The starting design is a 64-residue minibinder that rests two helices, their connecting loop and its N-terminal loop against the target, a GmrSD restriction endonucleases C-terminal domain-containing protein.

Target sequence: MRPRFALPLAASLLTLTVAAGCDVSVTDNGSPSGTDPGTSSTTGTGTGSASDAKAQLTKLTVAKAGSMSGYSREKFPHWRSTGNNCDVRDSVLKRDGTKVKFSGCNVVAGTWTSLYDGVKITDPAKVDIDHMVPLANAWRSGAGKWTTDKREDFANDLDDPQLVAVSASSNRSKGDQDPSTWKPKATSSWCSYAKDWIAVKAHWKLSVTSAERDALNDMLEKC

Starting binder: MKKFPNEDDPEEVELFEEFLVEYDPNGGDLTLEEVNEEYKAFKKYLKKKAKTDPKYAKMLKKIL

All structures and binding outcomes here are computed, not measured. The binder's F16, L20, V35 and E38 gather around target R172, while its connecting loop reaches target H131, L135 and D176. Mutations always belong to the binder, and each candidate builds on the running best.

Binder N26, in the connecting loop, only grazes target W79 and R89. Following N26G, how does binding compare with the starting design?

Prediction: It binds better, becoming the running best. G26 forms a backbone hydrogen bond with target A125, and binder E17 gains a hydrogen bond to target S169. Glycine's flexibility probably lets the loop turn toward this new partner.

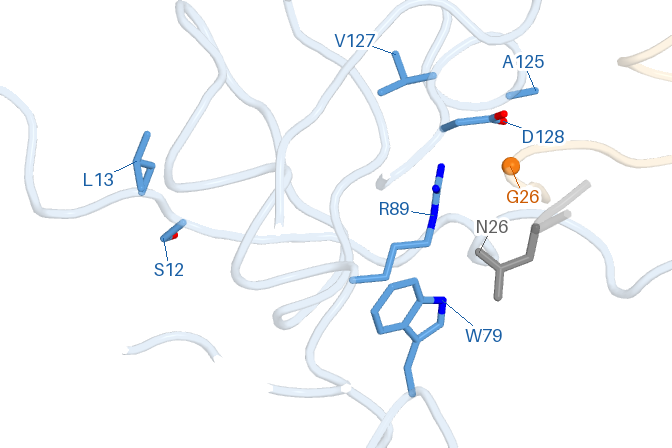
N26G near target W79, R89 and A125, with the old side chain gray, the new residue orange and target residues blue. Here and below, any dashes link polar atoms that lie close in one sampled model; the description keeps to bonds found in a majority of the models.

In the first helix, E17 hydrogen-bonds to target S169 and L20 lies against target A168 and R172; nearby, G26 holds target A125. What do E17A, L20V and G26N do to the strength of the complex?

Prediction: Nothing notable, so the running best stays. The binder shifts, A17 meets target K126, V20 keeps leucine's partners, and N26 loses the backbone bond. New contacts from binder P5 and V13 to target S169 may compensate.

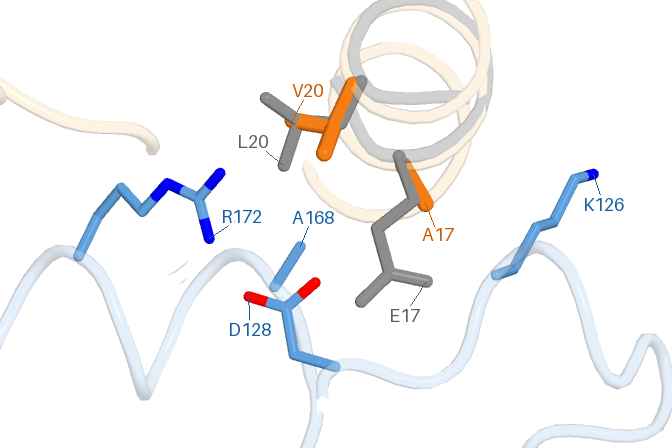
E17A and L20V near target K126, A168 and R172, with the old binder overlaid on the new pose.

Binder E7 hydrogen-bonds to target S173 and K185, and V13 brushes target S169. In the second helix, L32 contacts target D176 and Q177, and V35 meets target R172. What is the expected outcome of E7I, V13E, L32Y and V35E?

Prediction: Probably greatly diminished binding. E13 bonds to target S169 and E35 still touches target R172, but the binder moves and I7 and Y32 find no lasting partner. Losing both footholds may explain the drop.

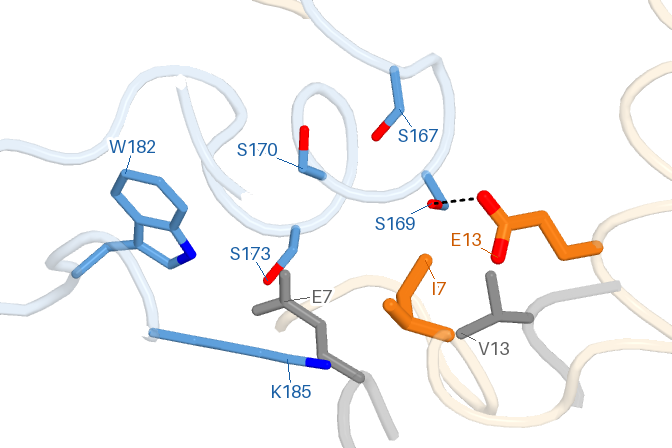
E7I and V13E near target S169, S173 and K185.

Binder L20 touches target A168 and R172, L32 meets target D176 and Q177, and E38 forms a salt bridge with target R172. Were the binder to carry L20V, L32M and E38L, how would it fare?

Prediction: Likely better, and all three carry forward. M32 keeps the backbone bond to target D176 and lies along target G175 and Q177. L38 rests on target R172, which V20 only skims. Flexible methionine may fit this surface better, though its contribution is not isolated.

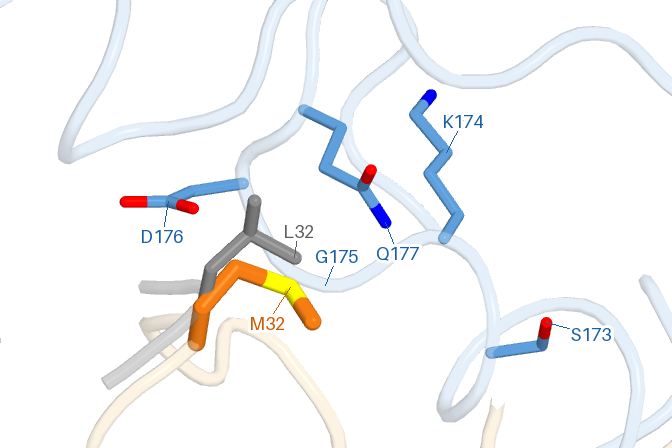
L32M beside target G175, D176 and Q177.

In the N-terminal loop, K3 and F4 lightly touch target S173, while E7 bonds to target S173 and K185. Do K3D, F4I and E7I make this a better binder?

Prediction: No, a worse one. D3 and I4 remain peripheral, and I7 merely leans on target K185. The lost hydrogen bonds may outweigh any relief from removing a negative charge near target D117.

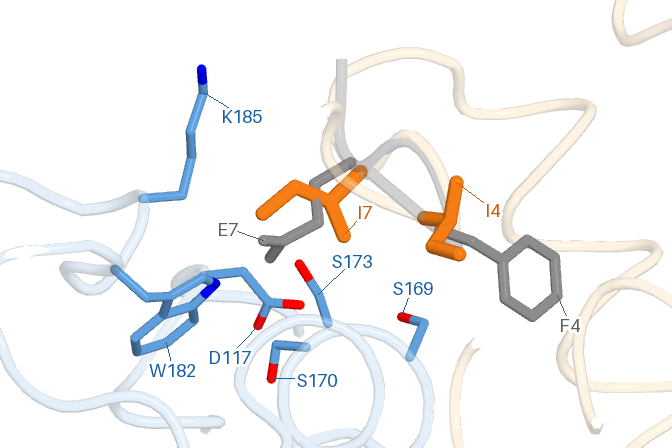
E7I and F4I near target D117, S173 and K185.

Binder L15 has no stable target partner, L30 bonds through its backbone to target D176, E34 pairs with target R73, and V35 grazes target R172 and G175. With L15I, L30P, E34F and V35I, would the binder lose grip?

Prediction: Yes, its grip would loosen sharply. The candidate cannot be placed reliably on the target, so contacts offer no explanation.

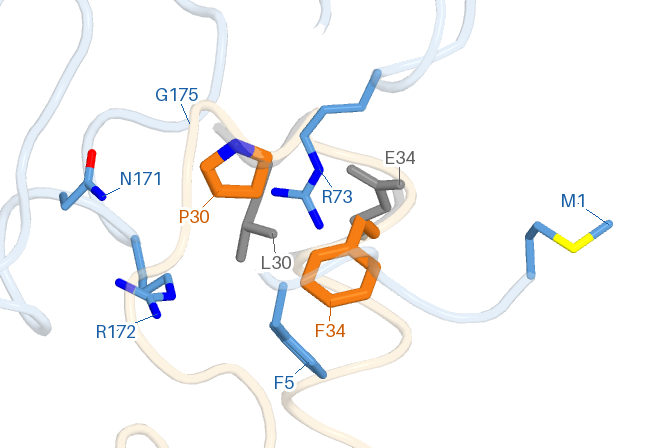
L30P and E34F with target M1, R73 and R172.

Binder K3 brushes target S173, P5 lies across target S169, R172 and S173, and V20 skims target A168 and R172. Following K3Y, P5T and V20E, how does binding compare with the running best?

Prediction: It binds far worse. E20 forms a salt bridge with target R172, but the binder shifts, Y3 and T5 sit idle, and binder F16 leaves target S169. The new charge pair apparently cannot repay the lost packing.

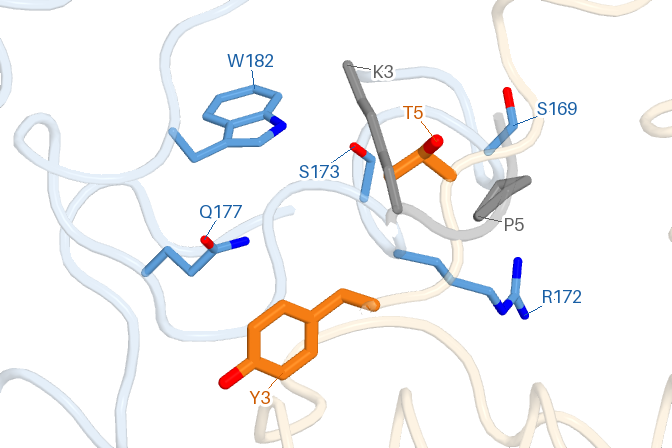
P5T and K3Y near target S169, R172 and S173.

L38, in the binder's second helix, rests against target R172. What does L38V do to the strength of the complex?

Prediction: It weakens it. V38 touches target F5 instead, while binder V21 and P25 lose target A125. The shorter, beta-branched side chain may seat the helices less well.

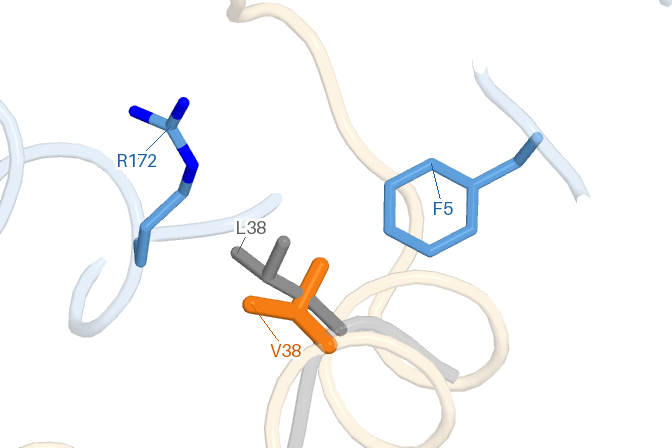
L38V with target F5 and R172.

Farther along that helix, T52 makes no lasting contact with the target. What is the expected outcome of T52K?

Prediction: Probably unchanged binding, and the mutation is not kept. K52 finds no partner either, presumably because it lies outside the interface.

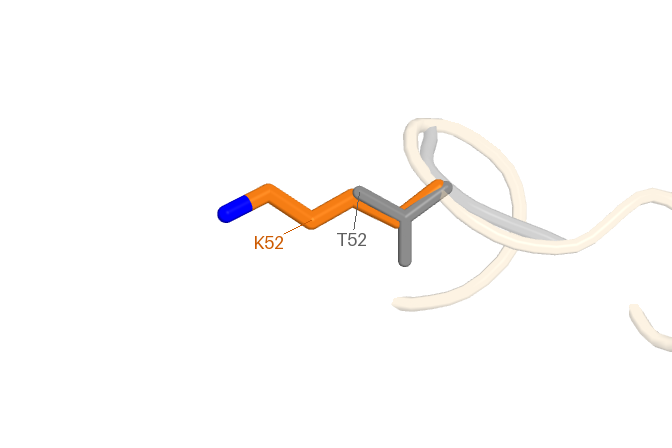
T52K, with no target residue near enough to draw.

Binder P5 covers target S169, R172 and S173, while N6 has no regular partner. E7 bonds to target S173 and K185 near target D117, and L38 meets target R172. Were the binder to carry P5I, N6D, E7I and L38D, how would it fare?

Prediction: Likely better, and this becomes the running best. I5 touches target S169 and S173, D6 stays free, and I7 sheds the repulsive charge while keeping, this time, its backbone bond to target K185. D38 forms a salt bridge with target R2, and binder Y23 gains target M1 and R2. Better charge matching plausibly helps, but no single mutation can take the credit.

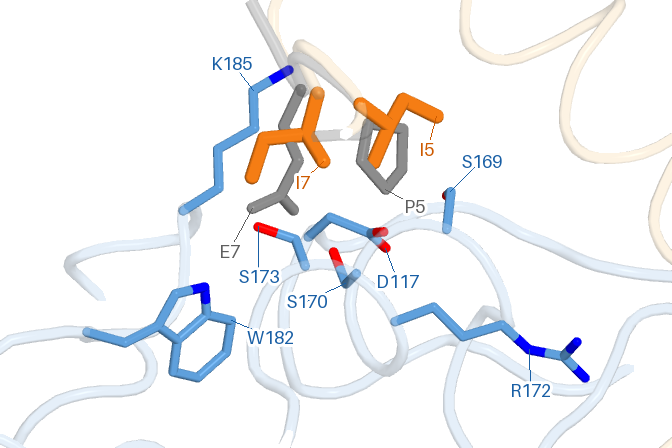
E7I and P5I near target D117, S169, S173 and K185.

Binder E22 grazes target M1, L30 contacts target R172 and D176, and E34 now pairs with target R4. Do E22R, L30P and E34L make this a better binder?

Prediction: No, a much worse one, with no trustworthy placement to inspect. Removing two acids and adding arginine near the target's basic N-terminus could be costly, as could stiffening the loop, but both are conjecture.

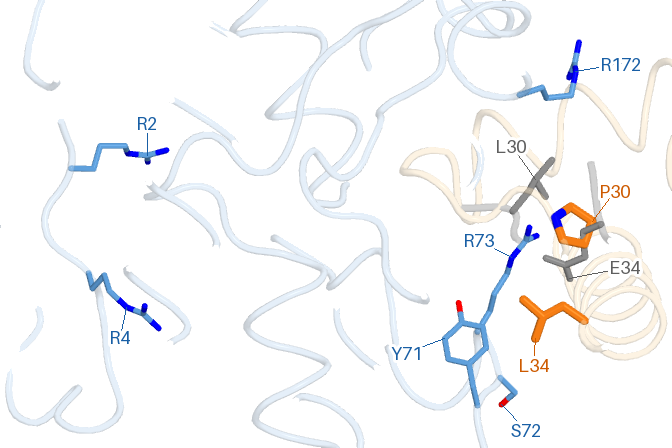
L30P and E34L with target R2, R4 and R172.

Binder G26 still bonds to the backbone of target A125. If G26N were made alone, would the binder lose grip?

Prediction: Yes, its grip would loosen greatly. N26 hydrogen-bonds to target R89, but the backbone bond disappears, along with binder D24's salt bridge to target R2. Glycine seems to suit this turn, although the earlier neutral candidate containing G26N suggests that the cost depends on its neighbors.

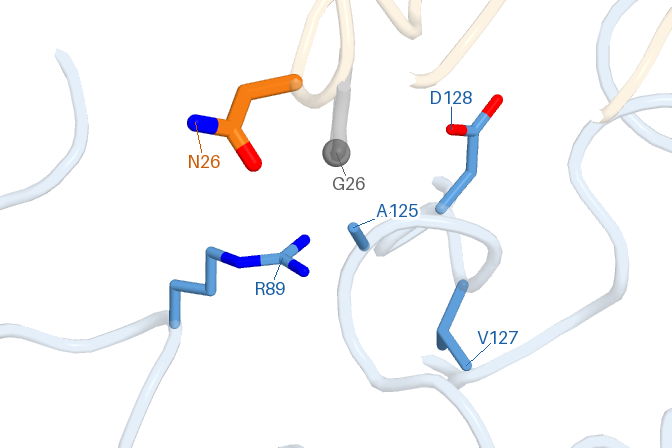
G26N near target R89, A125 and D128.

Binder I5 touches target S169 and S173, V20 meets target A168 and R172, and E22 brushes target M1. In the connecting loop, D29 hydrogen-bonds to target H78 and H131. Following I5V, V20A, E22R and D29L, how does binding compare with the running best?

Prediction: It binds far worse. The binder shifts, V5 keeps only target S169, A20 scarcely reaches its partners, and R22 has none. L29 lies against target R73 and H78, but its side chain cannot hydrogen-bond. Thinner packing and lost polar bonds probably both contribute.

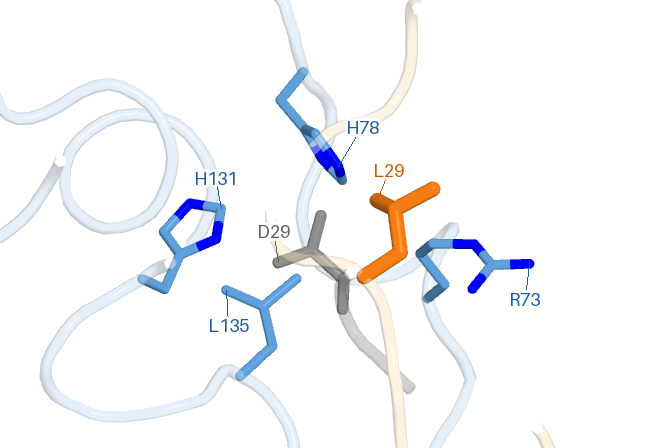
D29L among target R73, H78, H131 and L135.

Binder E17 hydrogen-bonds to target S169, G26 to target A125, and L30 to target D176. What do E17L, G26N and L30P do to the strength of the complex?

Prediction: They weaken it. L17 contacts target K126, A168 and S169 without hydrogen bonds, and N26 only skims target R89; these lost bonds are the likely cost. P30 retains the backbone bond to target D176, so proline need not break that link.

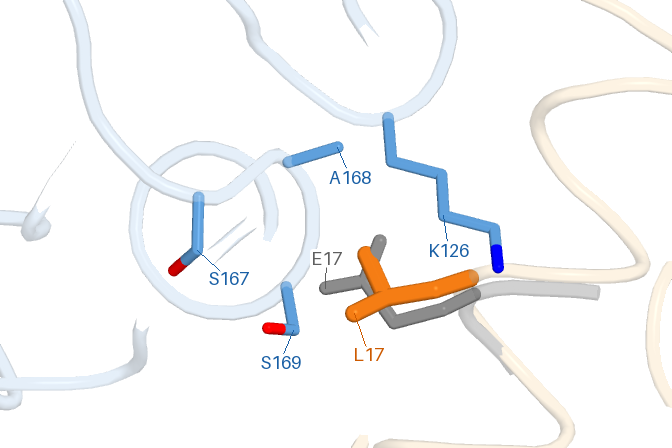
E17L beside target K126, A168 and S169.

Along the first helix, F16 lies on target S169 and R172, E17 bonds to target S169, and V20 touches target A168 and R172. What is the expected outcome of F16Y, E17L and V20K?

Prediction: Probably severely diminished binding. Y16 adds a hydrogen bond to target R172, but K20 puts a positive charge beside that arginine, and L17 again forfeits the bonds to target S169. Repulsion may compound that loss.

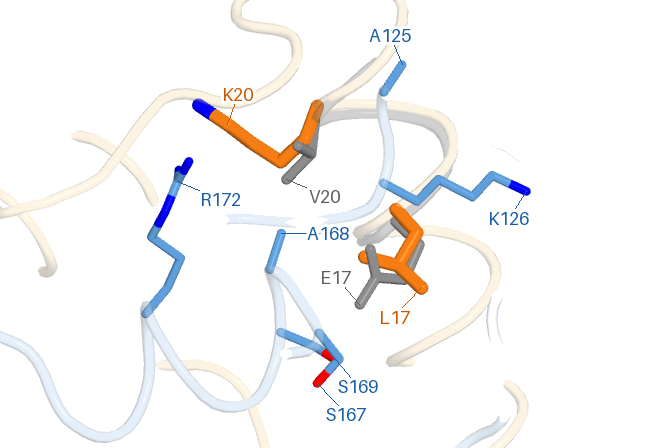
E17L and V20K near target K126, S169 and R172.

The best design overall carries P5I, N6D, E7I, L20V, N26G, L32M and E38D relative to the start. It is predicted to bind far better, with a confidently modelled interface.

Final binder: MKKFIDIDDPEEVELFEEFVVEYDPGGGDLTMEEVNEDYKAFKKYLKKKAKTDPKYAKMLKKIL

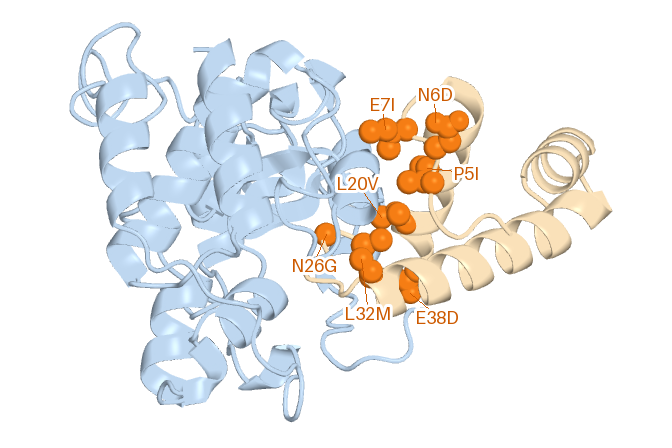
The final complex, with the target pale blue, the binder pale orange and side chains that differ from the start as orange spheres.

What, then, does this target want? The predictions favor nonpolar side chains around target R172, supplied by binder F16, V20, L30 and V35. They favor glycine at binder position 26, the best-isolated gain, for its backbone bond to target A125, along with backbone bonds from binder L30 and M32 to target D176. They also favor well-placed acids: binder E17 at target S169, D29 at target H78 and H131, D8 at target K185, and D24, E34 and D38 at the target's N-terminal arginines. Isoleucines at binder positions 5 and 7 suit the final combination, though I7 also appears in weaker candidates.

The predictions disfavor valine at binder position 38 and, in the final setting, asparagine at 26. More tentatively, because these mutations came in groups, they argue against a charge at 20, leucine at 17 or 29, arginine at 22, proline at 30 and a nonpolar residue at 34.